# Paired replacements in a 92-residue minibinder against a DUF4129 domain-containing protein

The target is a DUF4129 domain-containing protein from Chloroflexota.

Target sequence: MDKLPPGSGACCLPRVSGITYIQVGERGDSVGMSNLDTVFQQLFALRRRPEDTSDDELVGMARKYNYIPRQPAIEAEYAVALRRAYALFISRQEQ

Starting minibinder sequence: ESLEELIYKIIKNPGKSPEDYDEELVEALDRGGLKLFNKIEELMNEIFKKIEEVEDEESPEEYYEYARRLMRLYMYVIELEEERLRRRRQNQ

Co-folded model of the target and the binder:
């Protein structure tokens, strides 16, 4: 168990103080940060490995920022895709 | 041809699979791999949103098929990029 302060979010990342500026130097569409990048950054900050993150957790976190139909076949296939995409995200961080 | 046009061409052609577009996908990855991934992810969310918005009036099965084909494309492009990254690390 982490011994850091009990307050949720107080010790994590600073509030997104730069969010108001992130699009200034880029085109404003998909270049800066995708909704899935946000999910993967949160998982990465918590040091969660792709193999240690359940299908329900992946889909549940993604659903906070994305539209995901409540259909088991789509959810299952999307969970597979999310896990592999997260693994790729991690690989790019290690460059 | 824009990344969106390329992606729609692939997911709307039931006679071919993502592997049949390997040269075009590799070229897209070479020009800016993150842009391709971001566009696929963006379009996936838009199709998912459309599925939630439509009821029985517009054949939702068609949107489900587009979603499934787009998820397969996403997986294939991830596979391509994983292999390219592995090769770069072997050459470093």
């Amino acid at each position: 168990m982490d011994k850091l302060p009990p307050g949720s979010g107080a010790c994590c990342l600073p509030r997104v103080s730069g969010i108001t500026y992130i699009q200034v130097g880029e085109r404003g569409d998909s270049v800066g940060m995708s909704n899935l990048d946000t999910v993967f950054q949160q998982l990465f900050a918590l040091r969660r490995r792709p193999e240690d993150t359940s299908d329900d957790e992946l889909v549940g976190m993604a659903r906070k920022y994305n539209y995901i139909p409540r259909q088991p076949a789509i959810e299952a296939e999307y969970a597979v895709a999310l896990r592999r995409a997260y693994a790729l995200f991690i690989s790019r961080q290690e460059q | 041809e824009s990344l969106e046009e390329l992606i729609y061409k692939i997911i709307k052609n039931p006679g071919k699979s993502p592997e049949d577009y390997d040269e075009e996908l590799v070229e897209a990855l070479d020009r800016g791999g993150l842009k391709l991934f971001n566009k696929i992810e963006e379009l996936m969310n838009e199709i998912f949103k459309k599925i939630e918005e439509v009821e029985d009036e517009e054949s939702p099965e068609e949107y489900y098929e587009y979603a499934r084909r787009l998820m397969r494309l996403y997986m294939y492009v991830i596979e391509l990029e994983e292999e390219r990254l592995r090769r770069r690390r072997q050459n470093q």

All structures and effects below were computed with a structure prediction model that scores the interface, and none has been confirmed by experiment.

## 1. Phe48Asn and Arg89Ser

This design combined Phe48Asn in binder helix 3 with Arg89Ser near the end of helix 4. Together the replacements were predicted to be strongly deleterious, and the starting design remained the parent. Phe48 had lain against target Tyr67, Pro69, Ile74 and Tyr78; Asn48 kept only Pro69. Arg89 had hydrogen-bonded to the backbone of target Ser91, whereas Ser89 came only marginally near Gln95. The binder also shifted, and Ile51 lost Pro69. A small, polar Asn probably filled the largely apolar site of Phe48 poorly, but the share of each replacement is unknown.

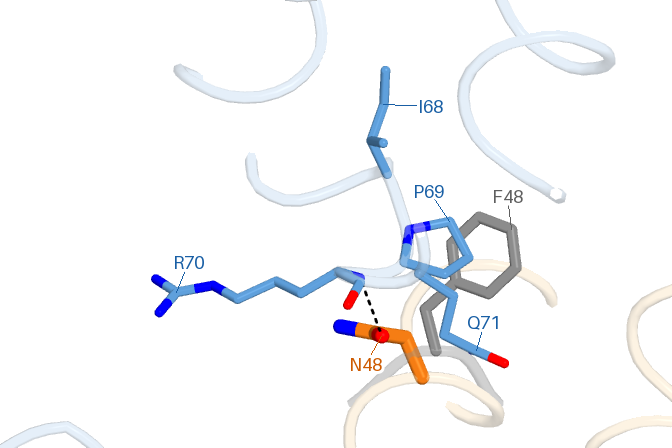
Close-up of Phe48Asn with the old binder laid onto the new pose: old side chain gray, new one orange, and target residues Ile68, Pro69, Arg70 and Gln71 blue. Throughout, dashed lines are the polar contacts of just the one model drawn; only those that persist from model to model count as bonds in the text.

## 2. Tyr74Phe and Glu81Lys

Both replacements, Tyr74Phe and Glu81Lys, fell in helix 4. Predicted affinity dropped sharply, so the parent was unchanged. Tyr74 had contacted target Ala81 and Ala85; Phe74 kept Ala81, lost Ala85 and reached Leu36. Glu81 had rested against Leu88, but Lys81 held no lasting contact. Glu79 gained a salt bridge with target Arg84, while Phe37, Met44 and Ile51 lost their contacts with Leu88, Tyr78 and Pro69 as the binder moved. Reversing the charge at position 81, close to a target surface containing Arg84 and Arg92, may have been unfavorable. The pair does not show which replacement mattered more.

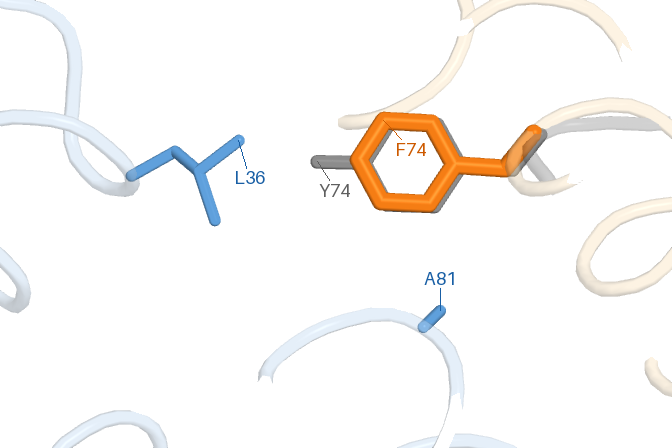
Close-up of Tyr74Phe with the old binder laid onto the new pose, showing target residues Leu36 and Ala81.

## 3. Tyr64Ile and Ile78Tyr

Here helix 4 received Tyr64Ile and Ile78Tyr. The result was expected to be a much weaker binder than the parent, which was kept. Tyr64 had lain against target Gln71 and Ile74, and Ile64 only grazed them. Ile78 had contacted Arg84, Ala85 and Leu88; Tyr78 retained Ala85, turned to Leu36, Asp37 and Phe40, and hydrogen-bonded to Asp37. The whole binder shifted, with Leu34 losing Arg92 and Phe37 losing Leu88. The larger Tyr78 may have been hard to fit without displacing its neighbors, although the loss at position 64 could also have contributed.

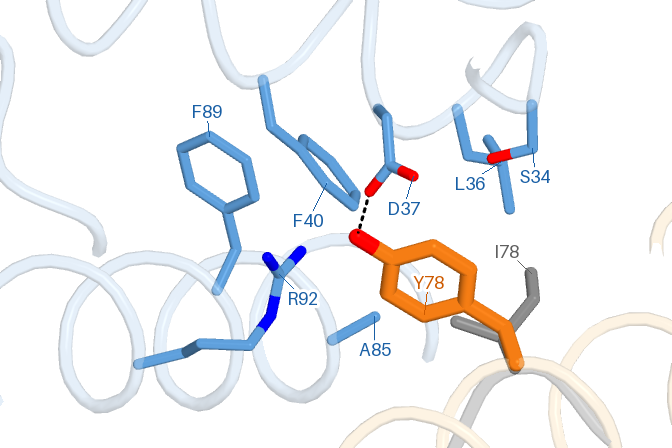
Close-up of Ile78Tyr with the old binder laid onto the new pose, showing target residues Ser34, Leu36, Asp37, Phe40, Ala85, Phe89 and Arg92.

## 4. Phe48Ile and Met71Tyr

Phe48Ile in helix 3 was joined by Met71Tyr in helix 4. A large loss was predicted, and the parent stood. In the parent, Phe48 touched target Tyr67, Pro69, Ile74 and Tyr78, while Met71 lay against Glu77 and Tyr78. The model could not place this variant reliably, so its new contacts cannot be described. Ile48 stayed apolar but gave up the broad aromatic ring, a plausible reason for a weaker fit; the added bulk at position 71 is an equally open possibility.

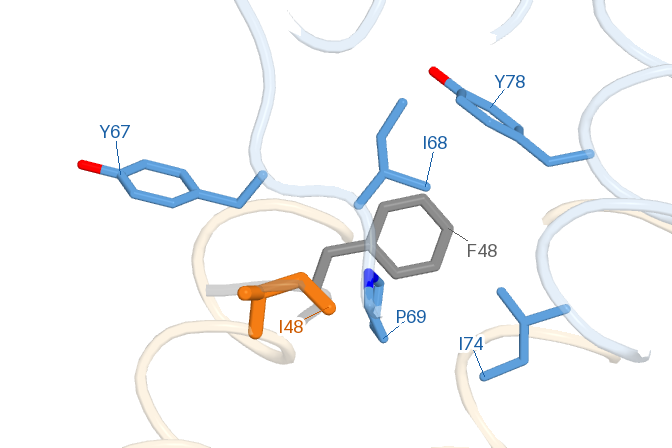
Close-up of Phe48Ile with the variant laid onto the earlier design's pose, showing target residues Tyr67, Ile68, Pro69, Ile74 and Tyr78.

## 5. Met71Ile and Glu82Met

Two helix 4 positions changed in this design, through Met71Ile and Glu82Met. The pair was predicted to be beneficial by a clear margin, and the design became the new parent. Ile71 preserved the contacts of Met71 with target Glu77 and Tyr78. At position 82, a salt bridge with Arg84 was exchanged for apolar contact between Met82 and Leu88. Leu34 lost its contact with Arg92. The gain may reflect the better match of Met82 to Leu88, but the two replacements were not separated.

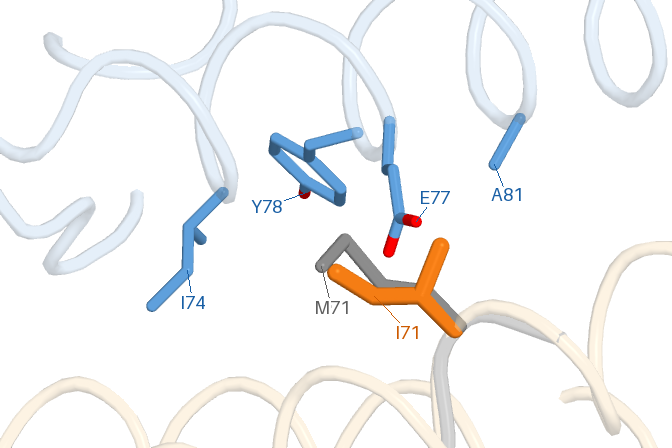
Close-up of Met71Ile with the old binder laid onto the new pose, showing target residues Ile74, Glu77, Tyr78 and Ala81.

## 6. Glu46Gln and Ile47Met

Glu46Gln and Ile47Met altered adjacent residues in helix 3. Their combined effect was predicted to be neutral, and the parent from design 5 was retained. Neither Glu46 nor Ile47 had a lasting contact with the target, and neither did Gln46 or Met47. One replacement removed a charge and the other kept an apolar side chain. With no interface contact at stake, the small effect is unsurprising.

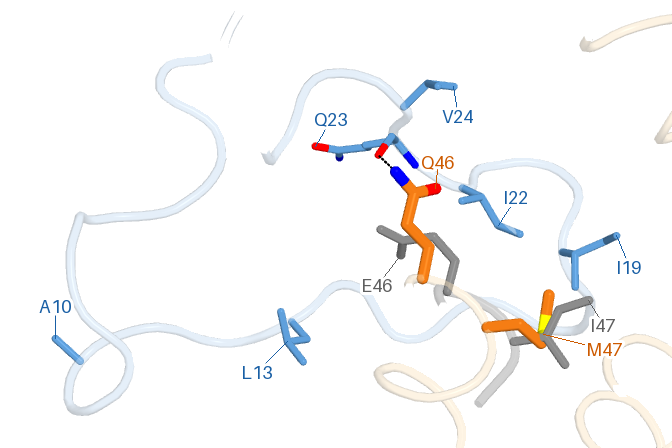
Close-up of Glu46Gln and Ile47Met, showing target residues Ala10, Leu13, Ile19, Ile22, Gln23 and Val24.

## 7. Phe48Tyr and Glu55Pro

This design carried Phe48Tyr and Glu55Pro, both in helix 3. It was predicted to bind far less strongly than the parent, which was left in place. Tyr48 still lay against target Tyr67, Pro69 and Tyr78, and also touched Ile74. Residue 55 made no lasting contact before or after, though Met44 lost Tyr78. The contacts at position 48 therefore do not explain the result. Proline commonly disrupts helices, so Glu55Pro may have disturbed helix 3, but a cost from the added hydroxyl of Tyr48 cannot be excluded.

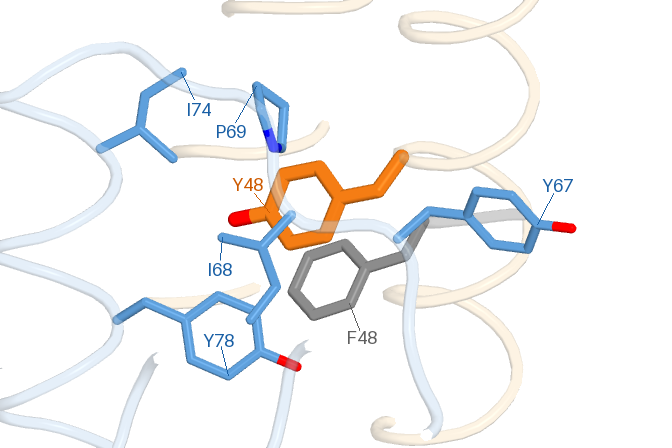
Close-up of Phe48Tyr, showing target residues Tyr67, Ile68, Pro69, Ile74 and Tyr78.

## 8. Ala67Ser and Glu81His

Ala67Ser and Glu81His were introduced together in helix 4. Predicted affinity fell by a large amount, and the parent did not change. Ser67, like Ala67, only brushed target Ile74. His81 kept the contact of Glu81 with Leu88. The binder nevertheless shifted, and Phe37 lost Arg92. Losing the negative charge at position 81 near Arg92 may have hurt, but the listed contacts do not account for so large an effect.

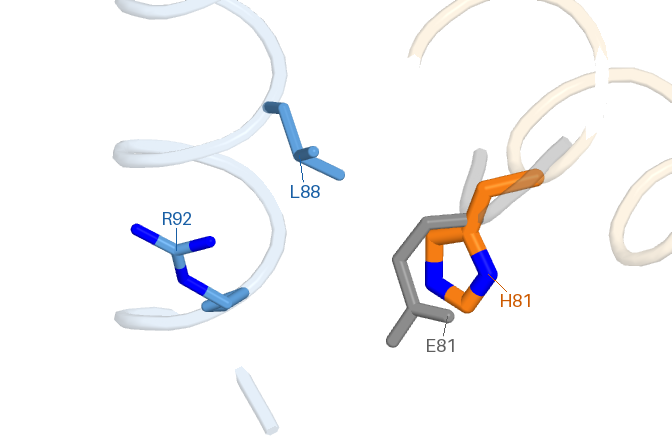
Close-up of Glu81His, showing target residues Leu88 and Arg92.

## 9. Arg72His and Ile78Gln

Arg72His and Ile78Gln were both helix 4 replacements. They were predicted to be highly deleterious in combination, leaving the parent as before. Arg72 had formed a salt bridge with target Glu77, and Ile78 had contacted Arg84, Ala85 and Leu88. The variant had no dependable predicted placement, so the fate of these contacts is unknown. His is less reliably charged than Arg and may have paired less well with Glu77; Gln78 also put a polar amide where an apolar side chain had been. The two effects cannot be separated.

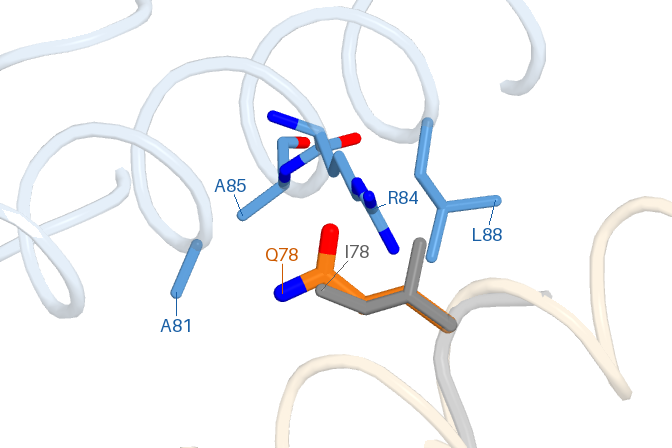
Close-up of Ile78Gln with the variant laid onto the earlier design's pose, showing target residues Ala81, Arg84, Ala85 and Leu88.

## 10. Glu4Ser and Glu41Asn

Glu4Ser lay in helix 1, and Glu41Asn in helix 3. The design was expected to bind about as well as the parent, which was carried forward unchanged. Residue 4 had no lasting target contact in either form. Glu41 had hydrogen-bonded to target Ser34 and rested against Leu36; Asn41 kept only Leu36. A shift of the binder also cost Phe37 its contact with Arg92, Asn45 its hydrogen bond to the backbone of Tyr67, and Lys49 its contact with Tyr67. Why these losses left the prediction level is not evident from the contacts.

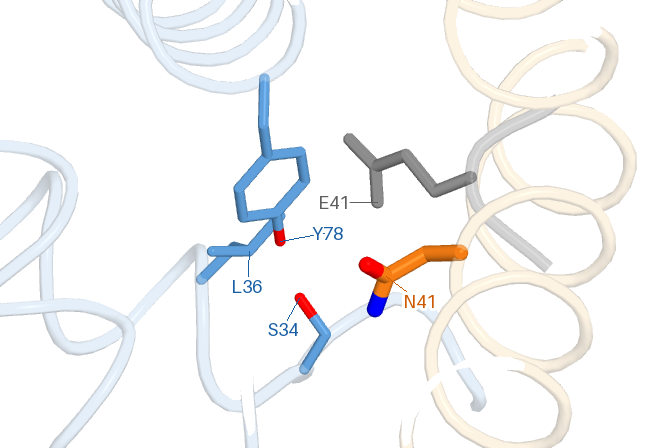
Close-up of Glu41Asn, showing target residues Ser34, Leu36 and Tyr78.

## 11. Glu41Trp and Ile51Tyr

Helix 3 was given two aromatic residues, Glu41Trp and Ile51Tyr. This produced a large predicted loss, and the parent was kept. Trp41 gave up the hydrogen bond to Ser34 but contacted target Leu36, Asn66, Tyr78 and Leu82, with a hydrogen bond to Asn66. Ile51 had lain against Pro69; Tyr51 only skimmed Gln71. The binder shifted, and Asn45 lost its hydrogen bond to the backbone of Tyr67. The bulk of Trp41 may have forced part of this rearrangement, so its added contacts brought no net benefit, although Ile51Tyr may share the blame.

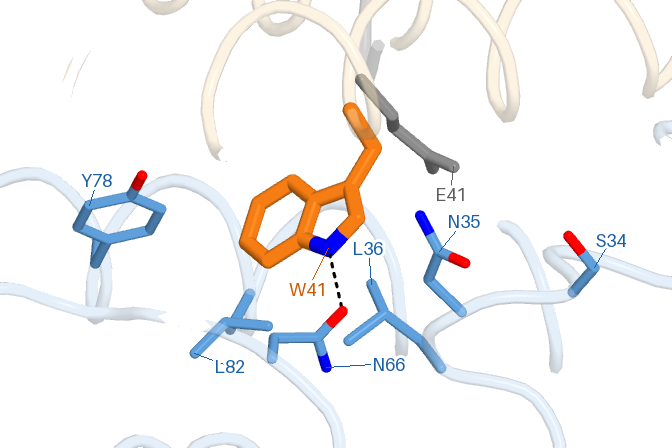
Close-up of Glu41Trp, showing target residues Ser34, Asn35, Leu36, Asn66, Tyr78 and Leu82.

## 12. Glu53Asp and Ile71Gln

The next design paired Glu53Asp in helix 3 with Ile71Gln in helix 4. It was predicted to be a far weaker binder, and the parent was retained. Glu53 had no lasting target contact, whereas Ile71 lay against target Glu77 and Tyr78. No trustworthy arrangement was predicted for the variant, so its contacts remain unknown. Polar Gln71 was probably less suited than Ile71 to this packing site, though the pairing leaves that unproven.

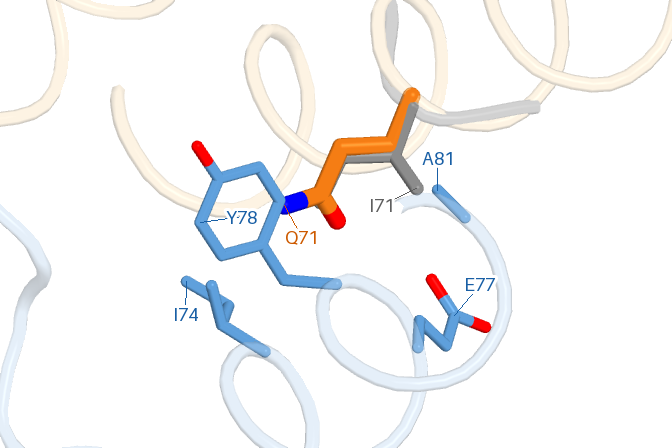
Close-up of Ile71Gln with the variant laid onto the earlier design's pose, showing target residues Ile74, Glu77, Tyr78 and Ala81.

## 13. Glu41Gly and Phe48Arg

Glu41Gly and Phe48Arg both changed helix 3. The pair was predicted to be severely deleterious and did not replace the parent. Gly41 lost the hydrogen bond to target Ser34 and the contact with Leu36. Arg48 kept Tyr67 but lost Pro69 and Tyr78. As the binder shifted, Phe37, Met44 and Asn45 lost Arg92, Tyr78 and Asn66, respectively. A charged side chain was probably a poor substitute for Phe48 in this aromatic, apolar site, while the loss of the side chain at position 41 may have added to the damage.

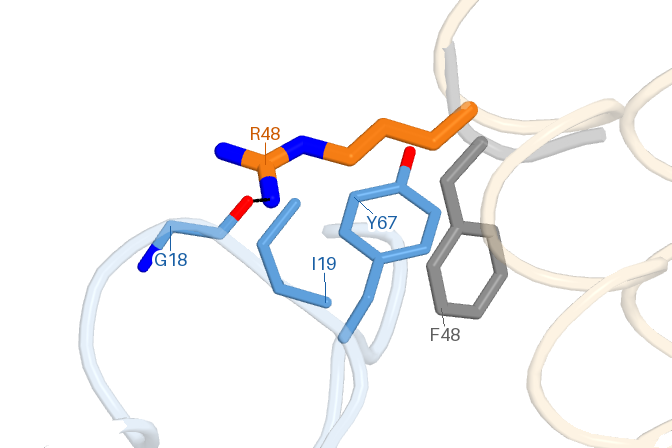
Close-up of Phe48Arg with the old binder laid onto the new pose, showing target residues Gly18, Ile19 and Tyr67.

## 14. Glu41Leu and Leu85Glu

Glu41Leu in helix 3 was combined with Leu85Glu in helix 4. Predicted affinity fell plainly, and the parent remained in use. Leu41 still rested against target Leu36 but lost the hydrogen bond to Ser34. Glu85 gained a hydrogen bond to Ser91 and a salt bridge with Arg92, where Leu85 had made only marginal contact. The binder shifted, Met82 reached Arg84, and Phe37 lost Arg92. The new polar contacts evidently did not offset the costs elsewhere, and the contact changes do not identify the decisive one.

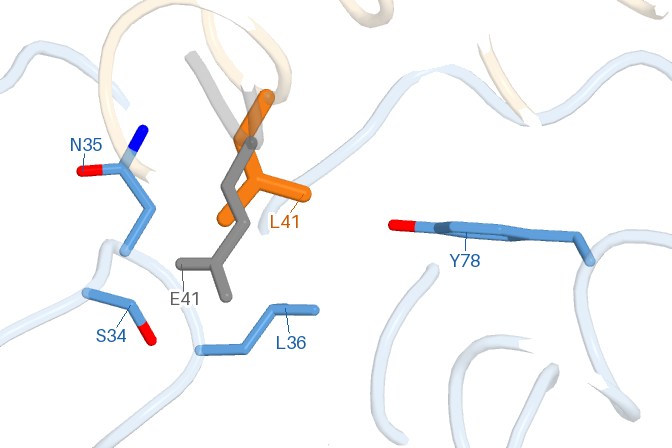
Close-up of Glu41Leu, showing target residues Ser34, Asn35, Leu36 and Tyr78.

## 15. Leu43Ile and Met75Gln

This design held Leu43Ile in helix 3 and Met75Gln in helix 4. Overall it was predicted to be neutral, so the parent stayed. Residue 43 had no lasting target contact in either form. Met75 had lain against target Val80, Ala81 and Arg84; Gln75 kept Ala81 and hydrogen-bonded to the backbone of Glu77. Met82 gained Arg84 and Ala87. The new hydrogen bond may have offset some of the lost apolar contact.

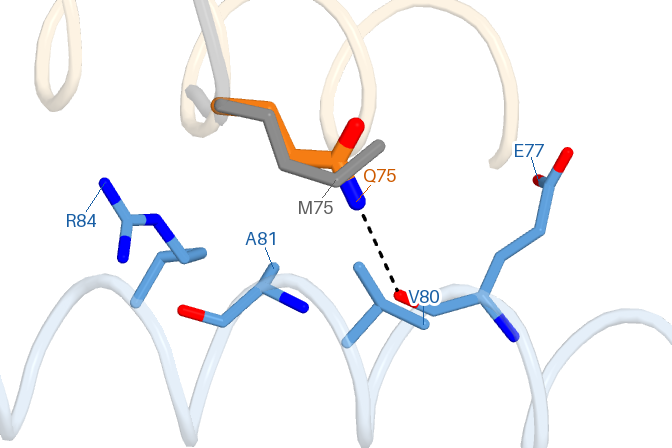
Close-up of Met75Gln, showing target residues Glu77, Val80, Ala81 and Arg84.

## 16. Leu34Phe and Glu42Arg

Leu34Phe and Glu42Arg were placed in helix 3. No meaningful change in affinity was predicted, and the parent was again retained. Leu34 had only grazed target Arg92, and Phe34 found no lasting contact. Glu42 had none, while Arg42 came marginally near Gly28, Asp29, Ser30 and Met33. With so little contact lost or gained, a level result is reasonable.

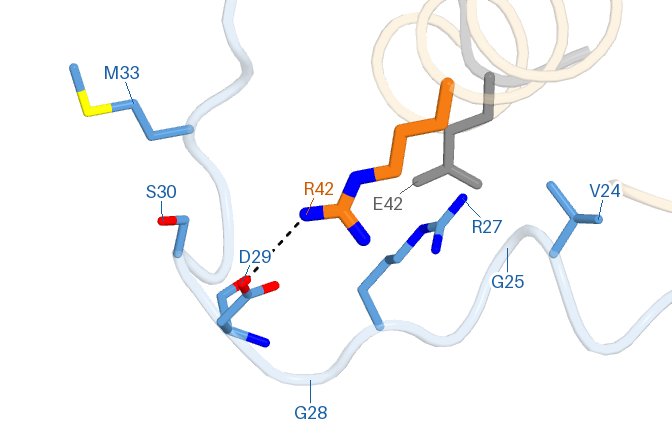
Close-up of Glu42Arg, showing target residues Val24, Gly25, Arg27, Gly28, Asp29, Ser30 and Met33.

## 17. Leu43Val and Ile78Thr

Leu43Val in helix 3 accompanied Ile78Thr in helix 4. The design was predicted to be a clearly stronger binder and became the new parent. Val43, like Leu43, made no lasting target contact. Thr78 preserved all three contacts of Ile78, with target Arg84, Ala85 and Leu88. The binder shifted, and Glu41 gained hydrogen bonds to the backbones of Asn35 and Leu36 and to Asn66, while Phe37 lost Arg92. The compact Thr78 may have allowed a better fit, but Leu43Val was not tested apart from it.

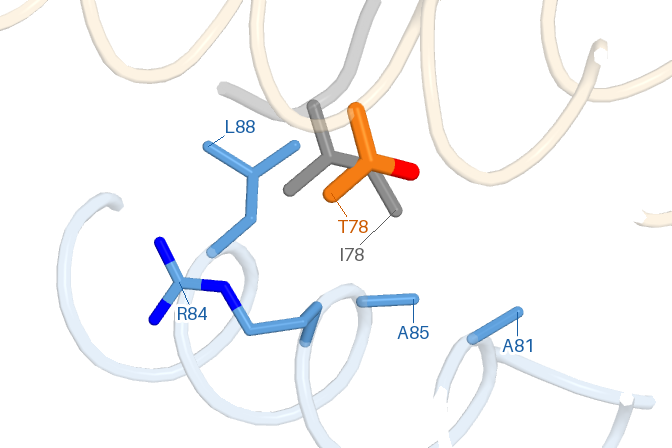
Close-up of Ile78Thr, showing target residues Ala81, Arg84, Ala85 and Leu88.

## 18. Met44Asn and Met82Lys

Both Met44Asn, in helix 3, and Met82Lys, in helix 4, replaced apolar residues with polar ones. The combination carried a large predicted loss, and the parent from design 17 was kept. Asn44 exchanged apolar contact with target Tyr78 for hydrogen bonds to Tyr78 and the backbone of Tyr67. Met82 had lain against Arg84 and Leu88; Lys82 only grazed Leu88. Lys49, Ile51 and Tyr74 lost Tyr67, Pro69 and Tyr78. A positive charge near Arg84 was probably unfavorable, but the contribution of Met44Asn is unresolved.

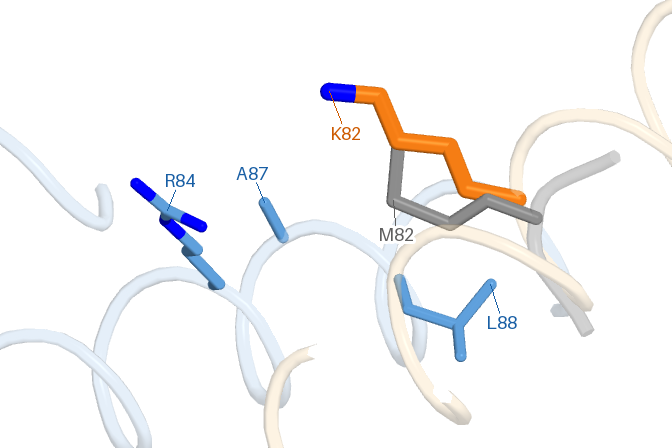
Close-up of Met82Lys, showing target residues Arg84, Ala87 and Leu88.

## 19. Glu41Asp and Glu79Tyr

Glu41Asp in helix 3 and Glu79Tyr in helix 4 were tested together. They were predicted to be strongly deleterious, and the parent was not replaced. Glu41 had hydrogen-bonded to target Ser34, Asn66 and the backbones of Asn35 and Leu36, while Glu79 had formed a salt bridge with Arg84. No reliable position was predicted for the variant, so its contacts cannot be given. Tyr79 could not preserve that salt bridge, and the shorter Asp41 may also have reached its partners less well.

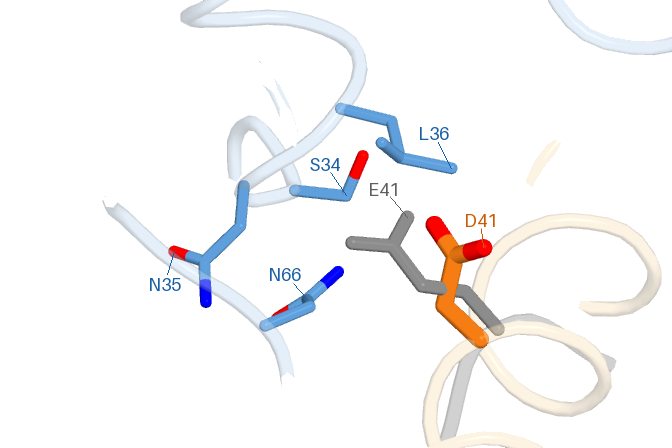
Close-up of Glu41Asp with the variant laid onto the earlier design's pose, showing target residues Ser34, Asn35, Leu36 and Asn66.

## Final design and what this target wants from a binder

The best design was the parent established in design 17. It differed from the starting sequence by Leu43Val, Met71Ile, Ile78Thr and Glu82Met, and was predicted to bind far more strongly.

Final minibinder sequence: ESLEELIYKIIKNPGKSPEDYDEELVEALDRGGLKLFNKIEEVMNEIFKKIEEVEDEESPEEYYEYARRLIRLYMYVTELEMERLRRRRQNQ

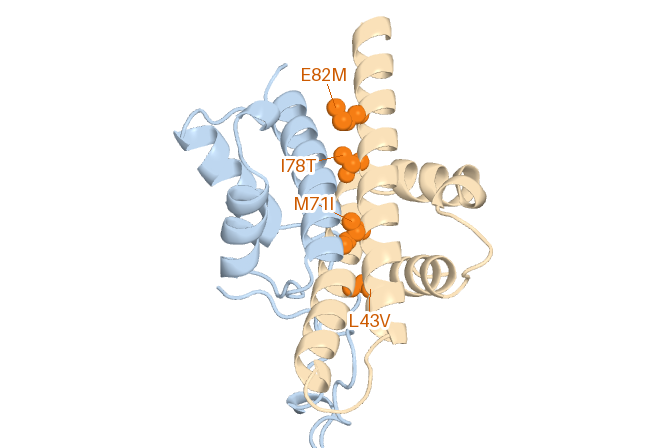
The whole final complex, with the target pale blue, the binder pale orange, and the side chains that differ from the start shown as orange spheres.

The predictions favor a two-helix interface. In helix 3, Phe48 lay against target Tyr67, Ile68, Pro69 and Tyr78. Asn, Ile, Tyr and Arg at this position all appeared in much weaker designs, so Phe is the safest choice, although each came with a second replacement.

In helix 4, the predictions favor a medium-sized apolar residue at position 71, beside Glu77 and Tyr78, and Met at position 82, beside Arg84 and Leu88. Compact Thr suited position 78, whereas the designs with Tyr or Gln there did poorly. Position 75 accepted Met or Gln.

Charge should complement the target: Arg72 faced Glu77, Glu79 faced Arg84, and Glu81 faced Arg92. Designs that replaced these residues lost heavily, though never through a single isolated change. Glu41 offered hydrogen bonds to the Ser34–Leu36 stretch and Asn66. Asn41 was tolerated in an earlier parent, but the designs with Gly, Leu, Trp or Asp were weaker.

Positions 4, 42, 46 and 47 tolerated the replacements tried and seem to matter little. The predictions advise against added positive charge near Arg84 and Arg92, polar substitutes for Phe48, and proline within helix 3. They also caution against counting new contacts as gains in themselves: Trp41 and Glu85 both made them in designs that were predicted to be weaker.